Researcher: The target is a membrane-associated eicosanoid/glutathione metabolism (MAPEG) protein from Mycenaceae.

Target sequence: MASSAFLYTPLSLYSIPAVWLTAFVPVMLKSAAINKLKGFNNVQPRGNTARVSGDSKIPPAIAQRIERMEGAHFNGNENFPIWVAAVLAGKFAGLDNYTMNVVSLSYVFGRTLYNYIYINQTTRFQSALRSLVFFGSLSLPMYLLFSAANKLAKQ

Starting minibinder: SEELEELKKLEEILEALKEDESGKISPPEKIFAGPIYALFALHYIDKLAEEKGPDDPEVQKAQDKVLEVLGDFTASVFAEIAAEAN

Modeller: Every structure and outcome here is a prediction, not a measurement.

Researcher: What happens to affinity when Q63→F/E84→H enters the binder?

Modeller: Predicted affinity falls sharply. In binder helix 3, Q63 lay against target F125, and E84 made a backbone hydrogen bond with target N150. The variant has no reliable pose, so contacts cannot explain the loss.

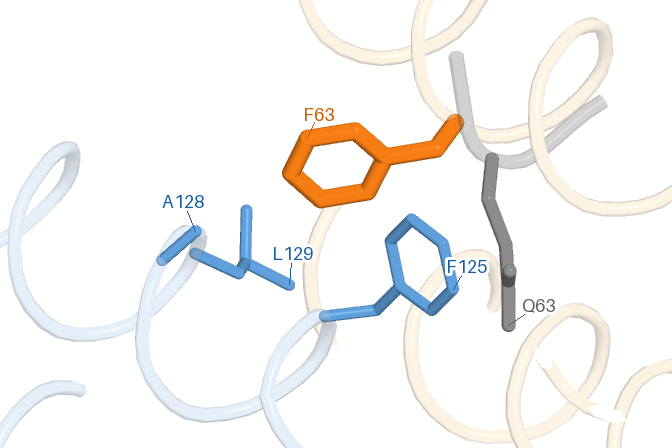
Q63→F near target F125, A128 and L129, with the old side chain gray, the new orange and target residues blue. Only one of the repeated predictions is pictured each time, with dashes for its possible hydrogen bonds; the text follows the consensus of the predictions, so the two can differ.

Researcher: Is the interaction likely to be reinforced by P28→L/I81→F/A85→R?

Modeller: No, likely undermined. In binder helix 2, residue 28 trades target V103 and Y143 for V102, and neighbouring E29 loses its hydrogen bond to target Y98. Proline's compact ring may fit better here, though residue 81 also loses target F146.

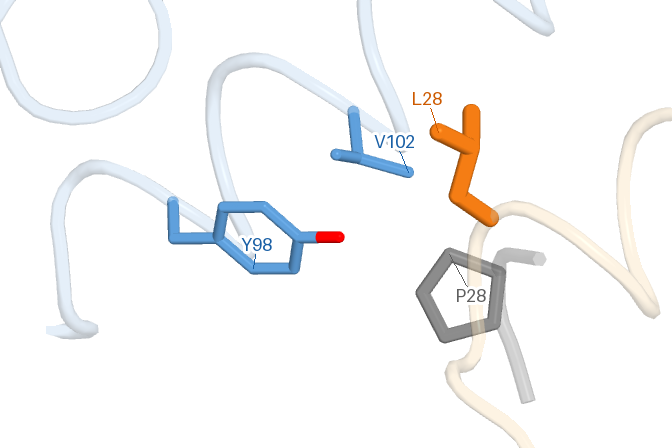
P28→L near target Y98 and V102, with the old binder overlaid on the new pose.

Researcher: Does Q63→E/E68→A/F78→M improve or worsen binding?

Modeller: It improves predicted binding, and this becomes the parent sequence. All three lie in helix 3. Residue 63 stays against target F125, 68 makes no lasting contact, and flexible M78 keeps target F135 but leaves S139. These contacts don't explain the gain.

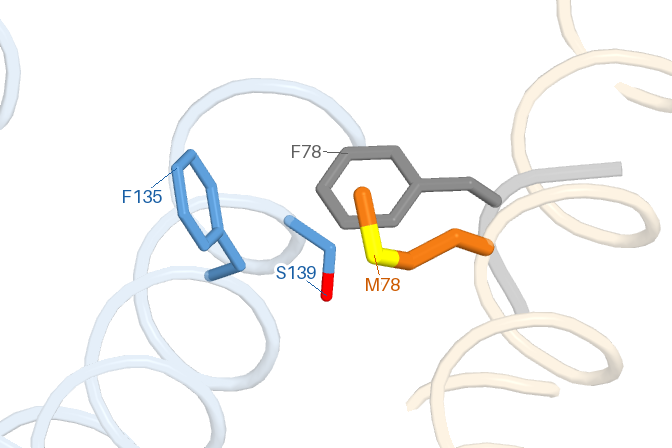
F78→M beside target F135 and S139.

Researcher: I need a binder at least as good as the parent sequence. Does F32→L/L42→H/E63→W clear that bar?

Modeller: No, it is predicted to fall far short. Residue 32 keeps its partners, while H42 in helix 2 gives up target Y116 and hydrogen-bonds to Q126. Bulky W63 spreads across target F125, Q126 and L129, perhaps displacing binder I45 and V66, which both lose F125.

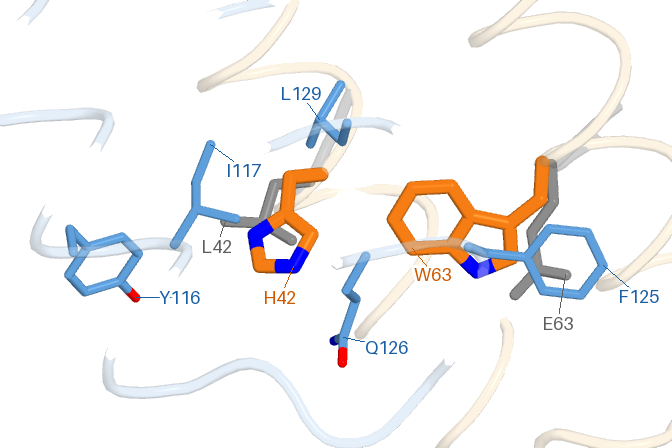
L42→H/E63→W among target Y116, I117, F125, Q126 and L129.

Researcher: How does affinity respond to A38→G/I45→L?

Modeller: Modelled affinity drops steeply. In helix 2, L45 retains target F125, but residue 38 loses the methyl group that rested on target L129. The pose shifts, and binder L39 and L42 leave their partners. Glycine may leave a gap and loosen the helix.

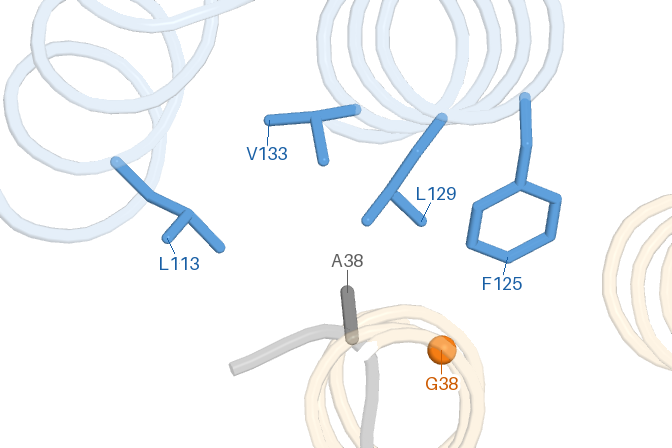
A38→G near target L113, F125, L129 and V133.

Researcher: Would L42→F/T74→I reinforce the interaction?

Modeller: No, it is likely weakened. F42 leaves target Y116 and reaches I117, N120, Q121 and Q126, while I74 settles on target L132. Despite the wider contact, the ring may fit less well than leucine.

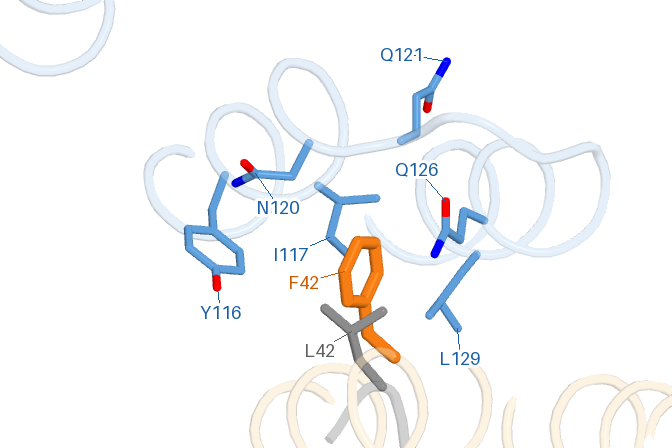
L42→F among target Y116, I117, N120, Q121, Q126 and L129.

Researcher: Is binding better or worse with L39→Q/G71→A?

Modeller: Neither; the prediction looks neutral, and the parent sequence stays. Polar Q39 in helix 2 still touches target L113, perhaps through its methylene groups. The added methyl of A71 meets target L132 without evident benefit.

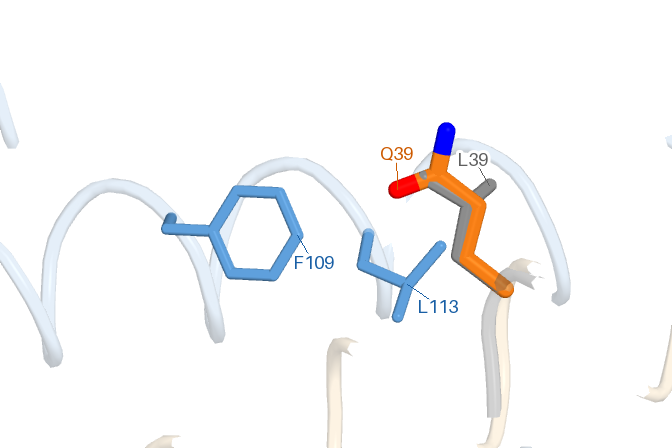
L39→Q beside target F109 and L113.

Researcher: Does L42→E/E63→Q at least match the parent sequence?

Modeller: No, its predicted binding is much weaker. Residue 63, back to glutamine, keeps target F125. E42 hydrogen-bonds to target Q126 but abandons Y116 and L129, suggesting that a polar bond poorly replaces leucine's hydrophobic packing.

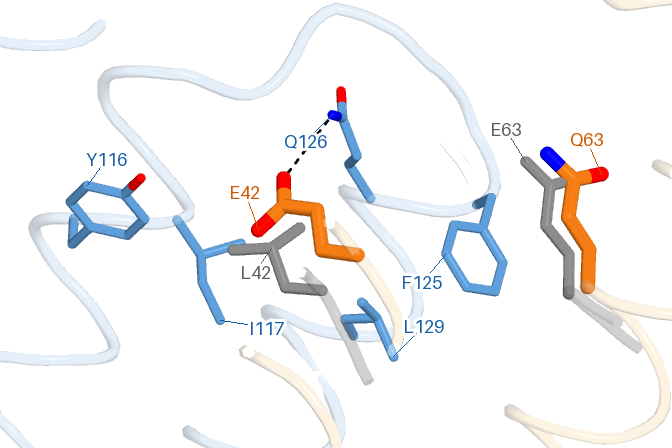
L42→E/E63→Q near target Y116, I117, F125, Q126 and L129.

Researcher: What does A38→F/V66→A do to affinity?

Modeller: Expected affinity plunges, and no dependable pose emerges. A ring may crowd the space beside target L129, where A38 sat, while shortening V66 in helix 3 could uncover target F125.

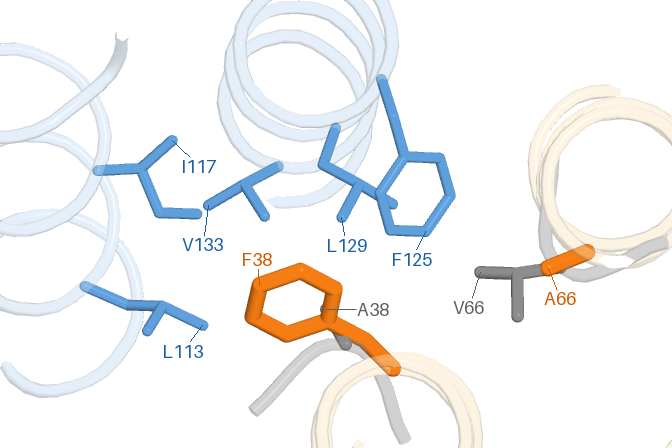
A38→F/V66→A near target L113, I117, F125, L129 and V133.

Researcher: Is L42→I/I45→L/E63→Q likely to strengthen the interaction?

Modeller: No, it is likely badly undermined. Binder L42 lay on target Y116 and L129, and the other two on F125. The mutations are conservative, so shape may matter here, but there is no trustworthy pose to confirm that.

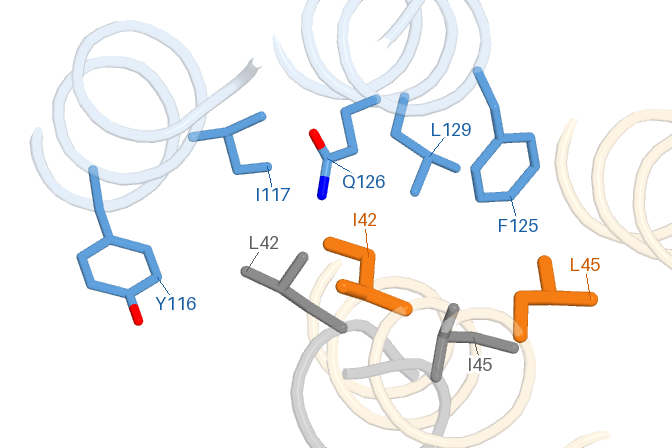
L42→I/I45→L near target Y116, I117, F125, Q126 and L129.

Researcher: Does E29→I/I36→M/L70→Y help or hurt binding?

Modeller: It hurts predicted binding. M36 leans on target F109, and Y70 in helix 3 extends from target L132 to L129 and V133. Isoleucine at 29 cannot keep the hydrogen bond to target Y98, a possible cost.

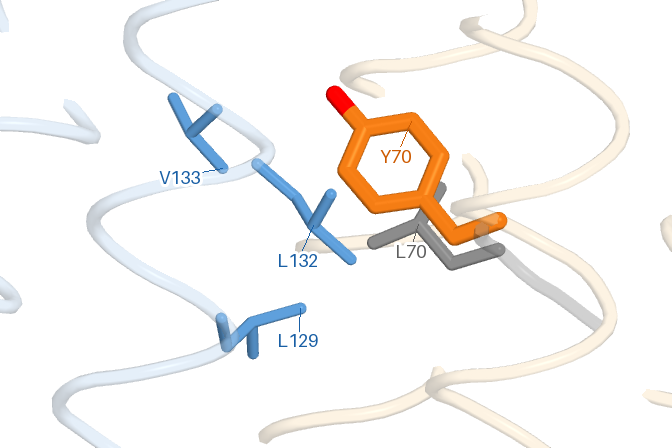
L70→Y beside target L129, L132 and V133.

Researcher: Is L39→W/E84→Y/A85→S as good as the parent sequence?

Modeller: Yes, it matches it in the prediction, without replacing it. W39 adds target Y116 to L113. Near the binder's C-terminus, Y84 lies against target Y143 and S147, and S85 keeps F146. The extra aromatic surface brings no net gain.

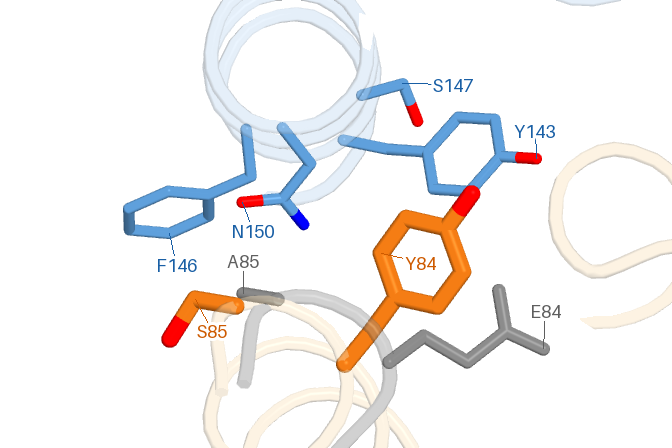
E84→Y/A85→S beside target Y143, F146, S147 and N150.

Researcher: Where does affinity go with A38→M/L67→I?

Modeller: Far down, in the prediction. I67 keeps target F125 and A128. M38 reaches beyond target L129 to L113, I117 and V133, but binder L39 loses L113 and L42 loses Y116. Alongside the glycine and phenylalanine variants, this suggests a space sized for alanine.

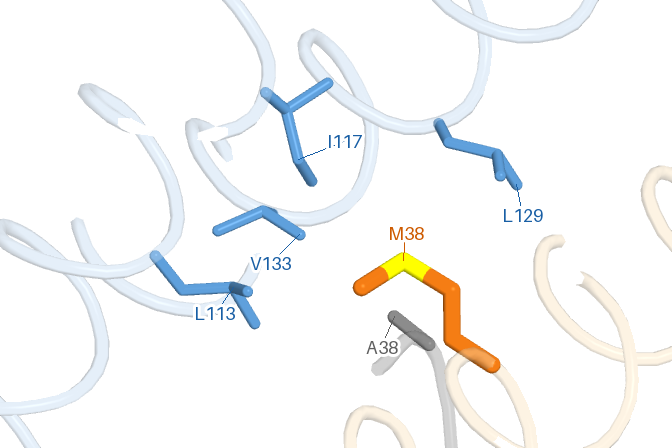
A38→M among target L113, I117, L129 and V133.

Researcher: Should P35→E/V66→I reinforce the interaction?

Modeller: Yes, it is likely strongly reinforced, and this becomes the parent sequence. In helix 2, E35 keeps proline's contact with target F109, adds G110, and hydrogen-bonds to the S106 and S137 serines. Removing proline may also steady the helix, and larger I66 may cover target F125 better. Neither mutation is tested alone.

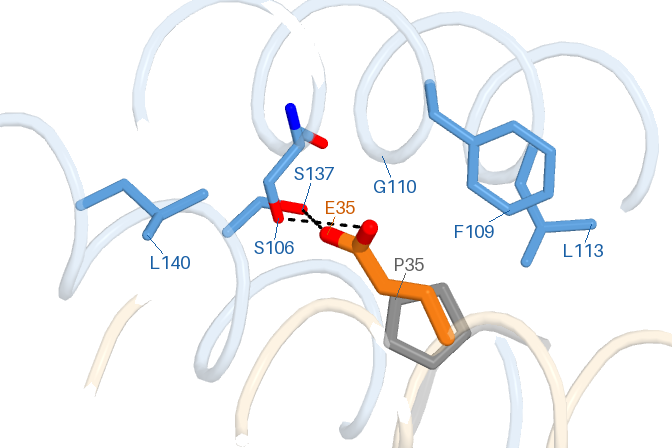
P35→E among target S106, F109, G110, L113, S137 and L140.

Researcher: Does E29→K/E35→D/L70→E improve or worsen binding?

Modeller: Neither; modelled binding is similar, so the parent sequence stays. K29 still hydrogen-bonds to target Y98 despite the reversed charge, and E70 still touches target L132. Shorter D35 lies against target F109 and L113 without either serine bond, so those bonds may be dispensable.

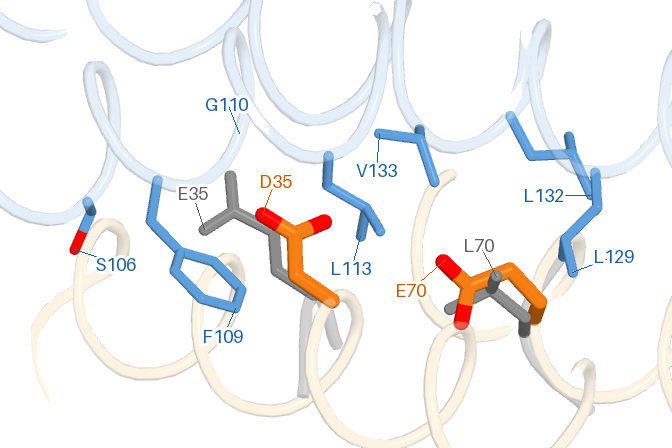
E35→D/L70→E near target S106, F109, G110, L113, L129, L132 and V133.

Researcher: Does E35→Q/A75→L meet the standard of the parent sequence?

Modeller: Yes, it is predicted to draw level, though it is not carried forward. Q35 hydrogen-bonds to target S137 and the backbone of S106, so negative charge seems unnecessary. Residue 75 has no stable target contact either way.

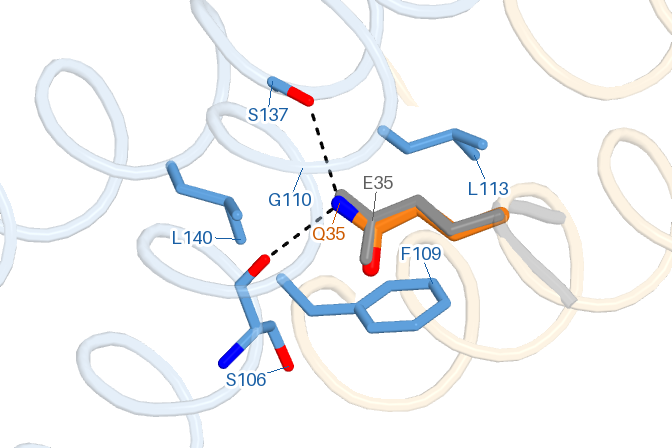
E35→Q among target S106, F109, G110, L113, S137 and L140.

Researcher: What happens to affinity with F32→V/L67→F?

Modeller: Predicted affinity falls. Smaller V32 in helix 2 keeps target S106 but loses F109, while F67 in helix 3 moves from target F125 toward L132. Either lost contact with an aromatic ring could contribute.

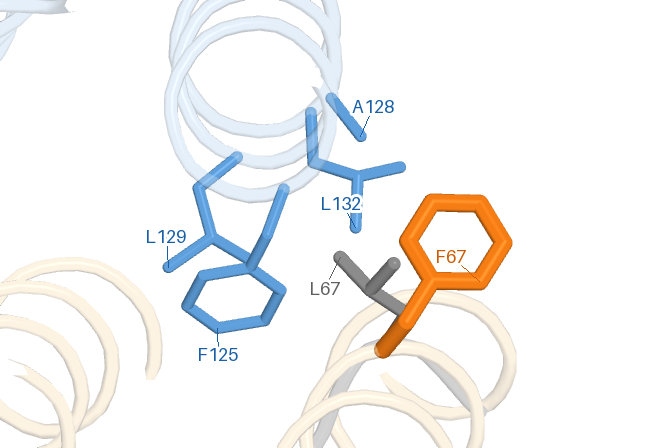
L67→F beside target F125, A128, L129 and L132.

Researcher: Which design is best overall?

Modeller: The one carrying P35→E/Q63→E/V66→I/E68→A/F78→M, accumulated over two steps. It is predicted to bind far better than the start, with a confidently modelled interface.

Final sequence: SEELEELKKLEEILEALKEDESGKISPPEKIFAGEIYALFALHYIDKLAEEKGPDDPEVQKAEDKILAVLGDFTASVMAEIAAEAN

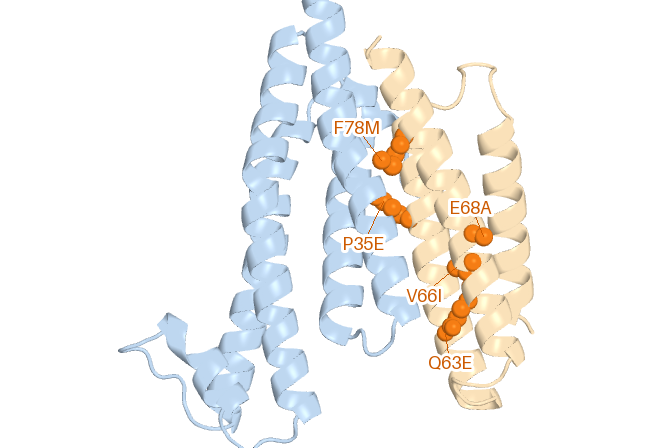
The final complex, with the target pale blue, the binder pale orange and side chains that differ from the start as orange spheres.

Researcher: What does this target want from a binder?

Modeller: The predictions favor two helices with closely fitted, mostly hydrophobic side chains, although combined mutations leave individual roles uncertain. Keep binder A38 against target L129, L42 against Y116 and L129, and I45, I66 and L67 around F125, with E63 alongside. Further along, they favor binder F32 on target F109, P28 and I81 on Y143, and a hydrogen-bonding residue at 29 facing Y98.

At binder position 35, glutamate, glutamine and aspartate all appear suitable, and 39 accepts varied side chains. Avoid resizing 38, replacing L42 or putting aromatics at 63. Fit seems to matter more than how many target residues a side chain reaches.